Editing a minibinder against a bacterial core-binding domain

The target is a core-binding (CB) domain-containing protein from Alphaproteobacteria, possibly just one domain of it: MTHEKFSPLRERMIEDLRIHGMGDKAQKAHIRAIKHFAGFLKRSPDTATPDDLRAYRLHMTDREVTPPTYNARIMALWFLFGKICGREDL

The starting binder is an 87-residue miniprotein: LYKFLKKFFKRLLKRVKGDKDIKKIVKEIEKLFKKVKDPKKAQYKLGDLIFERMLKVSDKDLAWSVAKEIIKEVNKAAAKAEKEDNQ

Co-folded model of the target and the binder:
């Protein structure tokens, strides 16, 4: 299955969001944000590089994503890379 | 936009004074909203600063909580500013 790696990461994200006391709506919003990033990246999110993240942020501003949506996606990426993956290099 | 955030930043800086790294970043965020006059540009720069700086602090739980609170208050302040501009 082409998306199996994303599924285990998705389950880890859900578990960690629950540990931080987030409700179902907040969990779904974070998963949706990471899914959007994965669609842009065309690879598993855990393979992201600093250049990929920079390109994604530029992509969002080029598409005129509203500031609240932009910042919500930033928080989801922070949670994924900072809390789950430990990617401080990004 | 900053006029709606002034008291929030004063309160927040008191709450984080025990963590010098987070306090420094919060001061940089406050300065951002004082300096950048375009509210939309300031909000995008906020997200960039949070992602680039707060991901690297040692107290990640406090950093996460602080970042969420700042974004929530900035979203609220931006809505207020737009509403007053339409009057």
């Amino acid at each position: 299955m082409t998306h199996e790696k994303f599924s285990p990461l998705r389950e880890r994200m859900i578990e960690d969001l629950r540990i931080h006391g987030m409700g179902d709506k907040a969990q779904k919003a974070h998963i949706r944000a990471i899914k959007h990033f994965a669609g842009f990246l065309k690879r598993s999110p855990d393979t992201a590089t600093p250049d990929d993240l920079r390109a994604y942020r530029l992509h969002m501003t080029d598409r005129e994503v509203t500031p609240p949506t932009y910042n919500a996606r930033i928080m989801a990426l922070w949670f994924l890379f900072g809390k789950i993956c430990g990617r401080e290099d990004l | 936009l900053y006029k709606f955030l002034k008291k929030f930043f004063k309160r927040l800086l008191k709450r984080v004074k025990g963590d010098k790294d987070i306090k420094k970043i919060v001061k940089e965020i406050e300065k951002l909203f004082k300096k950048v006059k375009d509210p939309k540009k300031a909000q995008y720069k906020l997200g960039d600063l949070i992602f680039e700086r707060m991901l690297k602090v040692s107290d990640k739980d406090l950093a996460w909580s602080v970042a969420k609170e700042i974004i929530k208050e900035v979203n609220k302040a931006a809505a207020k500013a737009e509403k007053e501009d339409n009057q």

The site is mostly helical. It includes the target's hydrophobic stretch from Ile74 to Phe81, the neighbouring Pro67, Tyr70 and Asn71, and charged residues such as Arg57, Lys83 and Glu88. The binder meets it with helices 3 and 4. Every structure and verdict here comes from computation, with no affinity measured. All edits are to the binder, and each variant is made from and compared with the current lead, initially the starting design.

1. Q: Leu46 in helix 3 only grazes the target's Asn71. What does Leu46→Val do? A: The edit is predicted to be tolerated. Valine grazes Asn71 too, while the binder's Tyr44 gains contact with target Thr66 and its Gly47 loses a backbone hydrogen bond to Asn71. Position 46 seems peripheral, and the lead is unchanged.

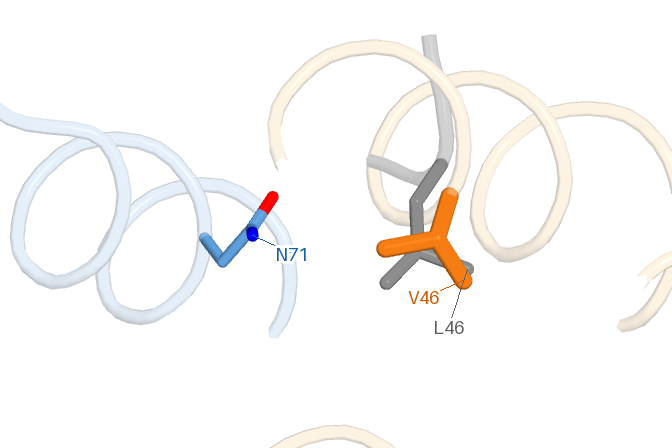
Leu46→Val beside target Asn71, with the old side chain in gray, the new one in orange and the target in blue. Here and below, any dashes link polar atoms that lie close in one sampled model; the text counts only contacts that most of the models share.

2. Q: Ser65 in helix 4 has no lasting contact with the target. How does Ser65→Glu fare? A: Computed binding stays level, and the edit is not kept. Glutamate makes no steady contact either, so the added charge probably has no partner on the target.

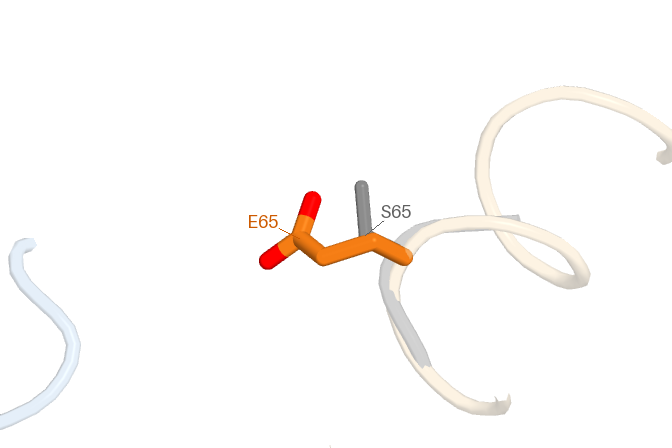
Ser65→Glu, with no target residue near enough to draw.

3. Q: Glu52 in helix 3 rests against the target's Arg57 and forms a salt bridge with it. What follows from Glu52→Asp? A: The modelled interaction is about as strong as before. The shorter aspartate keeps the salt bridge but gives up the packing, which apparently matters little. Glu52 stays.

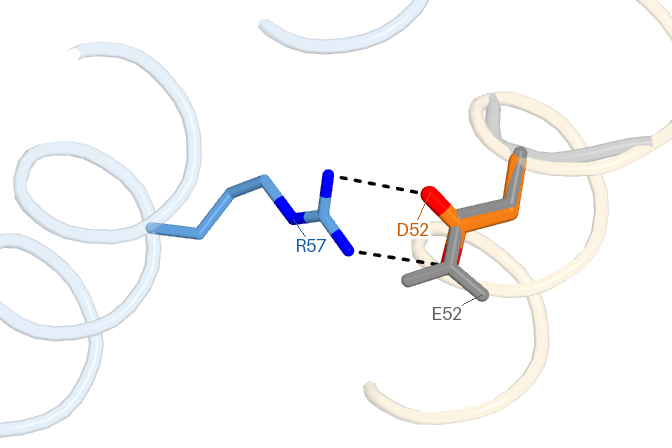
Glu52→Asp with target Arg57.

4. Q: Ala63 in helix 4 lies against the target's Trp78. What happens with Ala63→Leu? A: By the model, the variant is about as likely to bind, and it is set aside. Leucine makes no steady target contact, and the binder's Ala67 also loses touch with Trp78. Extra bulk here evidently does not become extra packing.

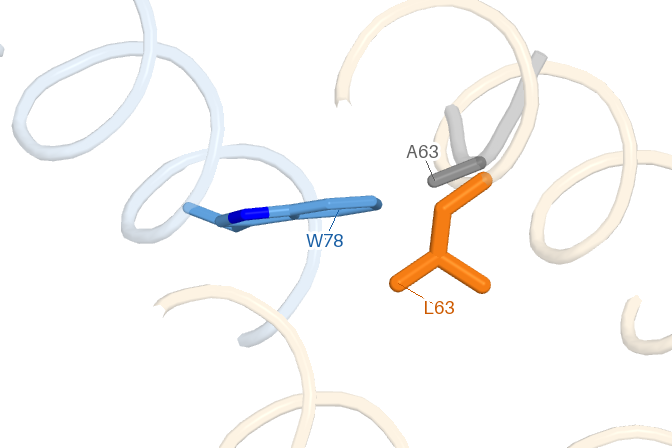
Ala63→Leu with target Trp78.

5. Q: Ile50 in helix 3 also contacts the target's Trp78. What is the effect of Ile50→Leu? A: Predicted binding hardly moves. Leucine only brushes Trp78, while the binder's Leu55 picks up target Leu90. The small loss and gain may offset each other, and Ile50 remains.

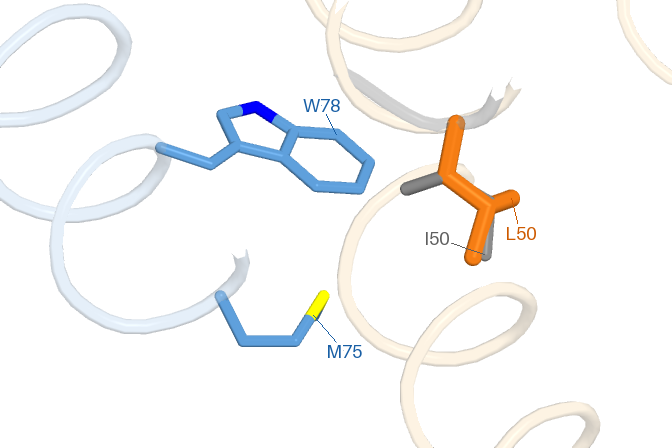
Ile50→Leu with target Met75 and Trp78.

6. Q: Glu52→Met puts a neutral side chain in place of the helix 3 glutamate that packs and pairs with the target's Arg57. How does it compare? A: It is predicted to be tolerated, though it does not replace the lead. Methionine cannot form the salt bridge and scarcely reaches Arg57. This ion pair seems dispensable, perhaps because the binder's Asp48 also pairs with that arginine.

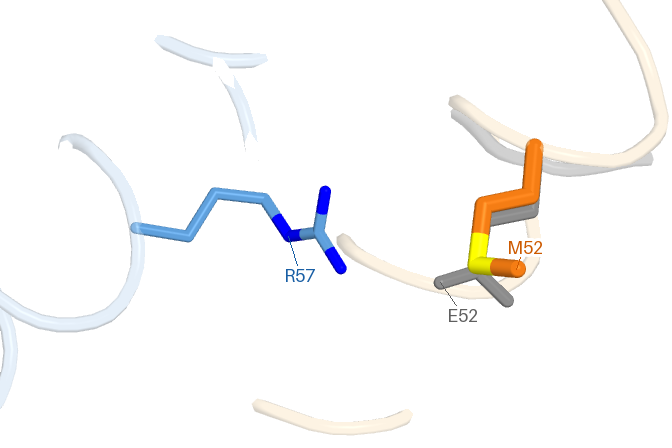
Glu52→Met with target Arg57.

7. Q: Ile71 in helix 4 sits against the target's Asn71 and Met75. What comes of Ile71→Leu? A: Computed binding is essentially unchanged. Leucine meets the same residues, suggesting that either aliphatic shape fits. The lead keeps isoleucine.

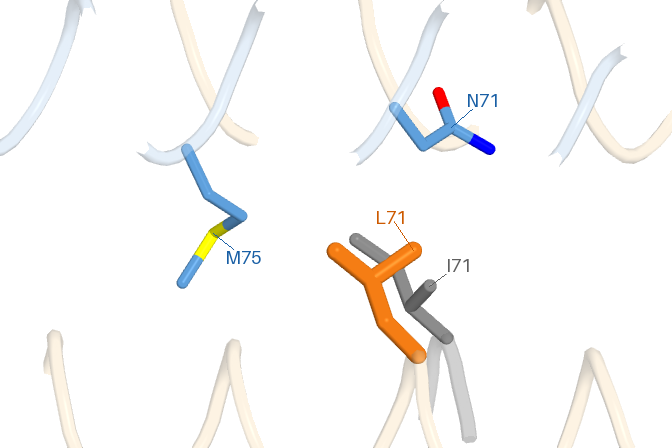
Ile71→Leu with target Asn71 and Met75.

8. Q: In helix 3, Leu46 grazes the target's Asn71, while Asp48 forms a salt bridge with target Arg57 and a hydrogen bond with target Tyr70. What do Leu46→Ala and Asp48→Gln do together? A: The modelled interaction holds steady, and neither edit is kept. Alanine has no steady contact, and glutamine only skims Arg57 and Tyr70. The binder's Gly47 loses its hydrogen bond to Asn71, and its Leu55 gains target Leu90. These polar links may add little overall, since water competes for such groups, but the two edits cannot be judged separately.

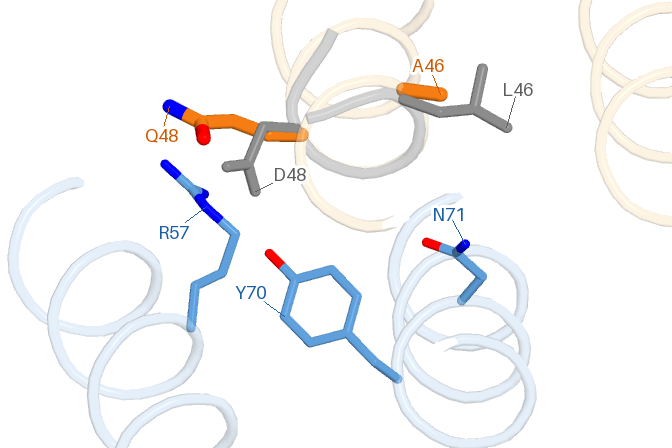
Leu46→Ala and Asp48→Gln with target Arg57, Tyr70 and Asn71.

9. Q: Tyr44 in helix 3 packs against the target's Pro67 and Tyr70 and hydrogen-bonds to the backbone of its Val65. Where does Tyr44→Asp leave the design? A: The edit is predicted to be severely damaging and is dropped. The model cannot place this variant on the target with confidence, so no new contacts can be described. Aspartate probably lacks both the ring surface to cover Pro67 and Tyr70 and the length to reach Val65, and it brings a charge that is costly to bury.

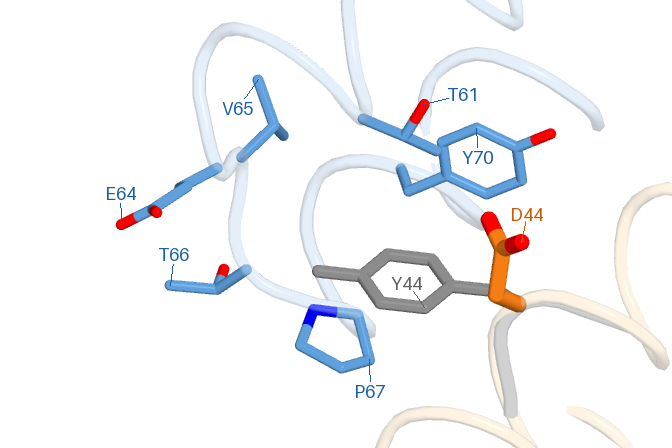
Tyr44→Asp laid onto the earlier design's pose, with target Thr61, Glu64, Val65, Thr66, Pro67 and Tyr70.

10. Q: Ile25 in helix 2 is off the interface, whereas Trp64 in helix 4 contacts the target's His30, Met75, Trp78 and Phe79. What is the result of Ile25→Val with Trp64→Phe? A: The pair leaves computed binding much where it was and is not carried forward. Val25 makes no steady contact. Phe64 keeps Met75 and Phe79, loses His30 and Trp78, and gains target Met22. The binder's Lys68 also reaches Met22, and its Leu55 reaches target Leu90. In this setting, the new packing may make up for the smaller ring.

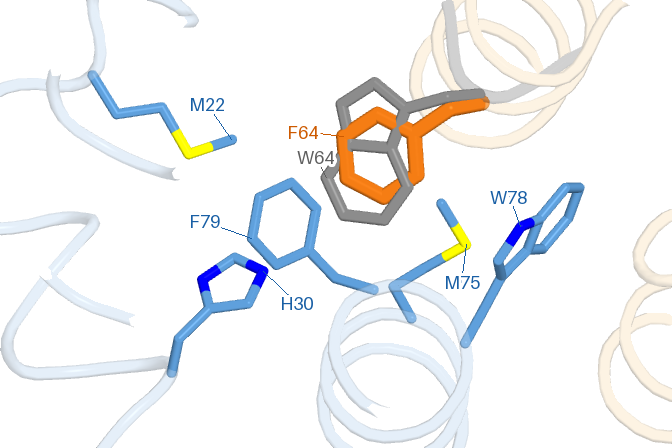
Trp64→Phe with target Met22, His30, Met75, Trp78 and Phe79.

11. Q: Ala67 in helix 4 touches the target's Met75 and Trp78. How does the model judge Ala67→Gln? A: The edit is predicted to be advantageous, and this variant becomes the current lead. Glutamine keeps both contacts and adds a hydrogen bond to Trp78. Around that tryptophan, the binder's Met54 gains a backbone hydrogen bond and its Lys60 gains packing, although Ile50 loses contact. The binder's Leu55 also meets target Leu90. The longer side chain probably fills the space beside Trp78 more fully.

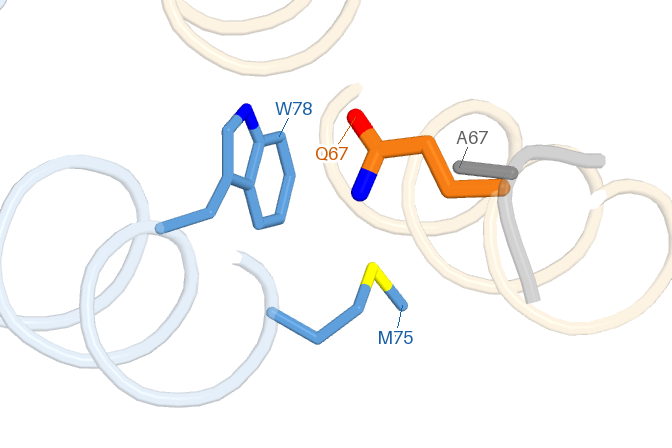
Ala67→Gln with target Met75 and Trp78.

12. Q: Neither Leu5, in a loop near the binder's N-terminus, nor Val74, in helix 4, has steady contact with the target. What do Leu5→Asn and Val74→Ala bring? A: Computed binding goes up, and both edits join the current lead. Neither new residue makes steady contact, and the binder's Leu55 stops packing against target Glu88, so the contacts do not explain the gain. An effect on the binder's own fold is possible, but neither edit can be credited alone.

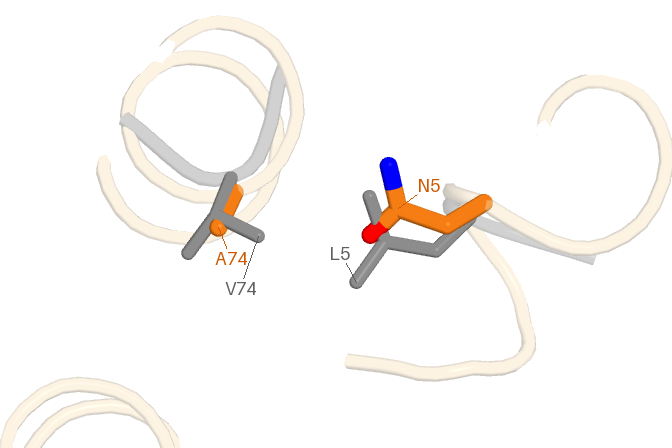
Leu5→Asn and Val74→Ala, with no target residue near enough to draw.

13. Q: Lys17 lies in a binder loop, off the interface. What does Lys17→Gly change? A: By the model, the variant is no more or less likely to bind. Glycine also stays clear of the target, while the binder's Leu55 regains target Glu88. The loop seems to accept the added flexibility, but the lead retains Lys17.

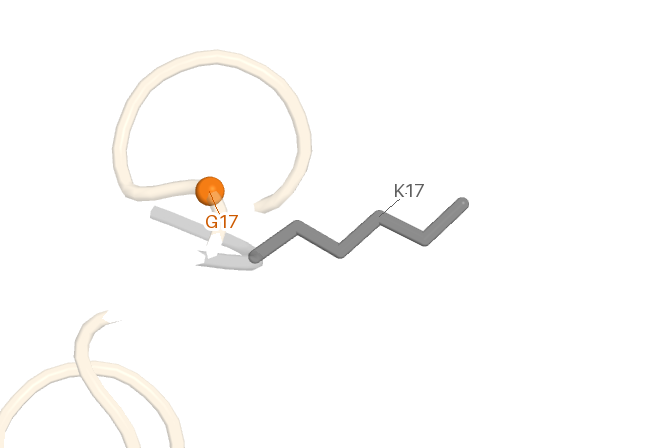
Lys17→Gly, with no target residue near enough to draw.

14. Q: Ile25 in helix 2 makes no steady target contact, and Gln67 in helix 4 packs against the target's Met75 and Trp78, hydrogen-bonding to the latter. How do Ile25→Val and Gln67→Met perform? A: Together they are predicted to be tolerated, and the lead stands. Val25 remains off the interface. Met67 keeps the packing without the hydrogen bond, and the binder's Trp64 loses target Met22. Although the second edit clouds the comparison, side-chain length may matter more at position 67 than the hydrogen bond.

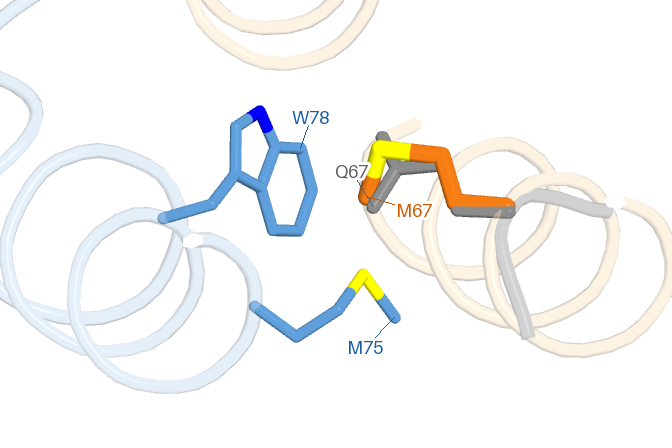
Gln67→Met with target Met75 and Trp78.

15. Q: Ala63 in helix 4 still lies against the target's Trp78. What does Ala63→Leu do in a lead that now carries Asn5, Gln67 and Ala74? A: The modelled interaction gets weaker, so alanine stays. Leucine again makes no steady contact. The binder's Gln67 loses its hydrogen bond to Trp78, and its Phe51 loses both Trp78 and target Leu90, although its Asp48 gains packing on target Arg57 and Tyr70. Since the same edit is neutral in variant 4, leucine may be harder to accommodate with the larger Gln67 one helical turn away.

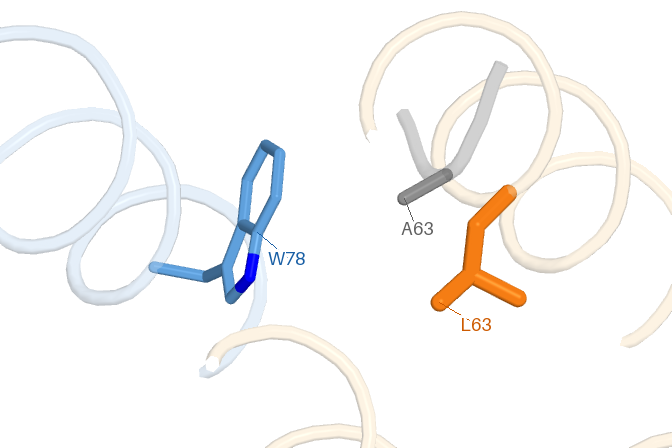
Ala63→Leu with target Trp78.

16. Q: Pro39 in helix 3 has no steady contact with the target. What comes of Pro39→Ile? A: This variant is more likely to bind, by the model, and becomes the current lead. Isoleucine makes no steady contact either. Further along the helix, Ile50 gains target Ile74 and Trp78, Glu52 packs against target Arg57, and Met54 loses its packing on Trp78. The effect is probably indirect: replacing proline frees the backbone and may let helix 3 settle differently.

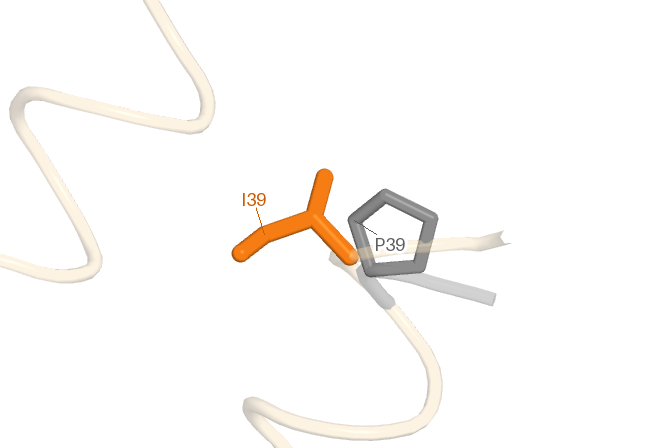
Pro39→Ile, with no target residue near enough to draw.

17. Q: Trp64 in helix 4 now contacts the target's His20, Met22, His30, Met75, Trp78 and Phe79. How does Trp64→Phe fare on its own? A: Computed binding goes down, and tryptophan is retained. Phenylalanine keeps these partners except His30. Elsewhere in the binder, Met54 gains Trp78, Leu55 gains target Gly82, and Glu52 loses its packing on target Arg57. The smaller ring probably fills this pocket less well. Variant 10 also loses His30, but there Met22 is a new contact that may compensate, whereas here tryptophan already has it.

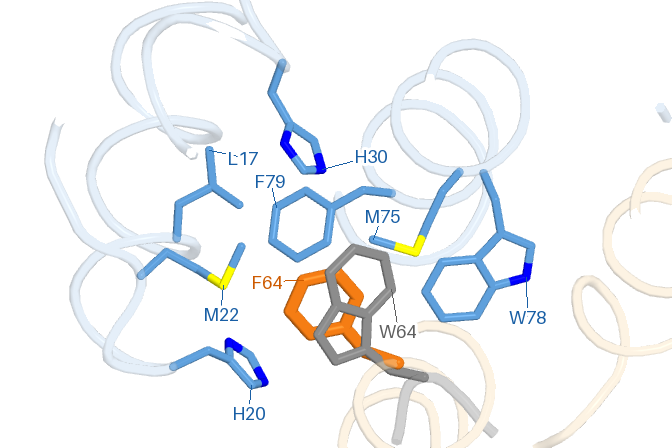
Trp64→Phe with target Leu17, His20, Met22, His30, Met75, Trp78 and Phe79.

The best design overall is variant 16, which carries Leu5→Asn, Pro39→Ile, Ala67→Gln and Val74→Ala. Its modelled interface is confident, and it is predicted to be far more likely to bind than the starting design.

Its sequence is: LYKFNKKFFKRLLKRVKGDKDIKKIVKEIEKLFKKVKDIKKAQYKLGDLIFERMLKVSDKDLAWSVQKEIIKEANKAAAKAEKEDNQ

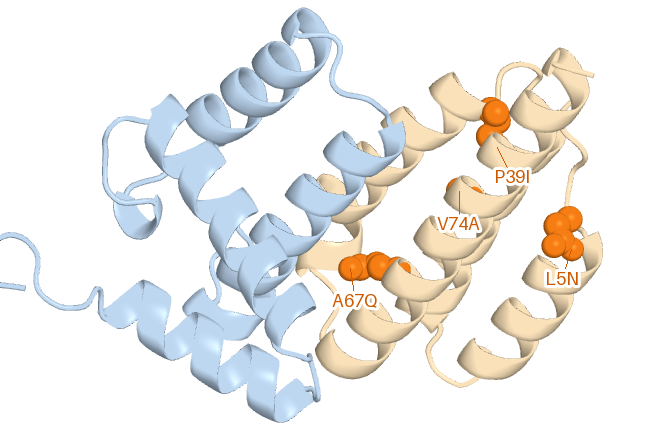
The final complex, with the target in pale blue, the binder in pale orange and the side chains that differ from the start as orange spheres.

The predictions favor a binder that surrounds the target's Trp78 and covers the nonpolar surface on either side. From helix 3, that means Tyr44 over target Pro67 and Tyr70, with its hydrogen bond to Val65, and hydrophobic residues at 50, 51 and 55. Phe51 is never edited, so its importance is inferred from its packing against target Leu53, Ile74, Leu77, Trp78 and Leu90. From helix 4, the model prefers a small residue at 63, tryptophan at 64, a longer side chain such as glutamine or methionine at 67, and isoleucine or leucine at 71.

The binder's charge pairs with target Arg57 look negotiable, at least when removed one at a time. Those from binder Lys60 to target Glu88 and from binder Asp61 to target Lys83 are untested. Positions off the interface also count, with the predictions favoring isoleucine over proline at 39 and the combination of Asn5 and Ala74. They argue most strongly against aspartate at 44 and, once Gln67 and the other retained edits begin to accumulate, against leucine at 63 or phenylalanine at 64.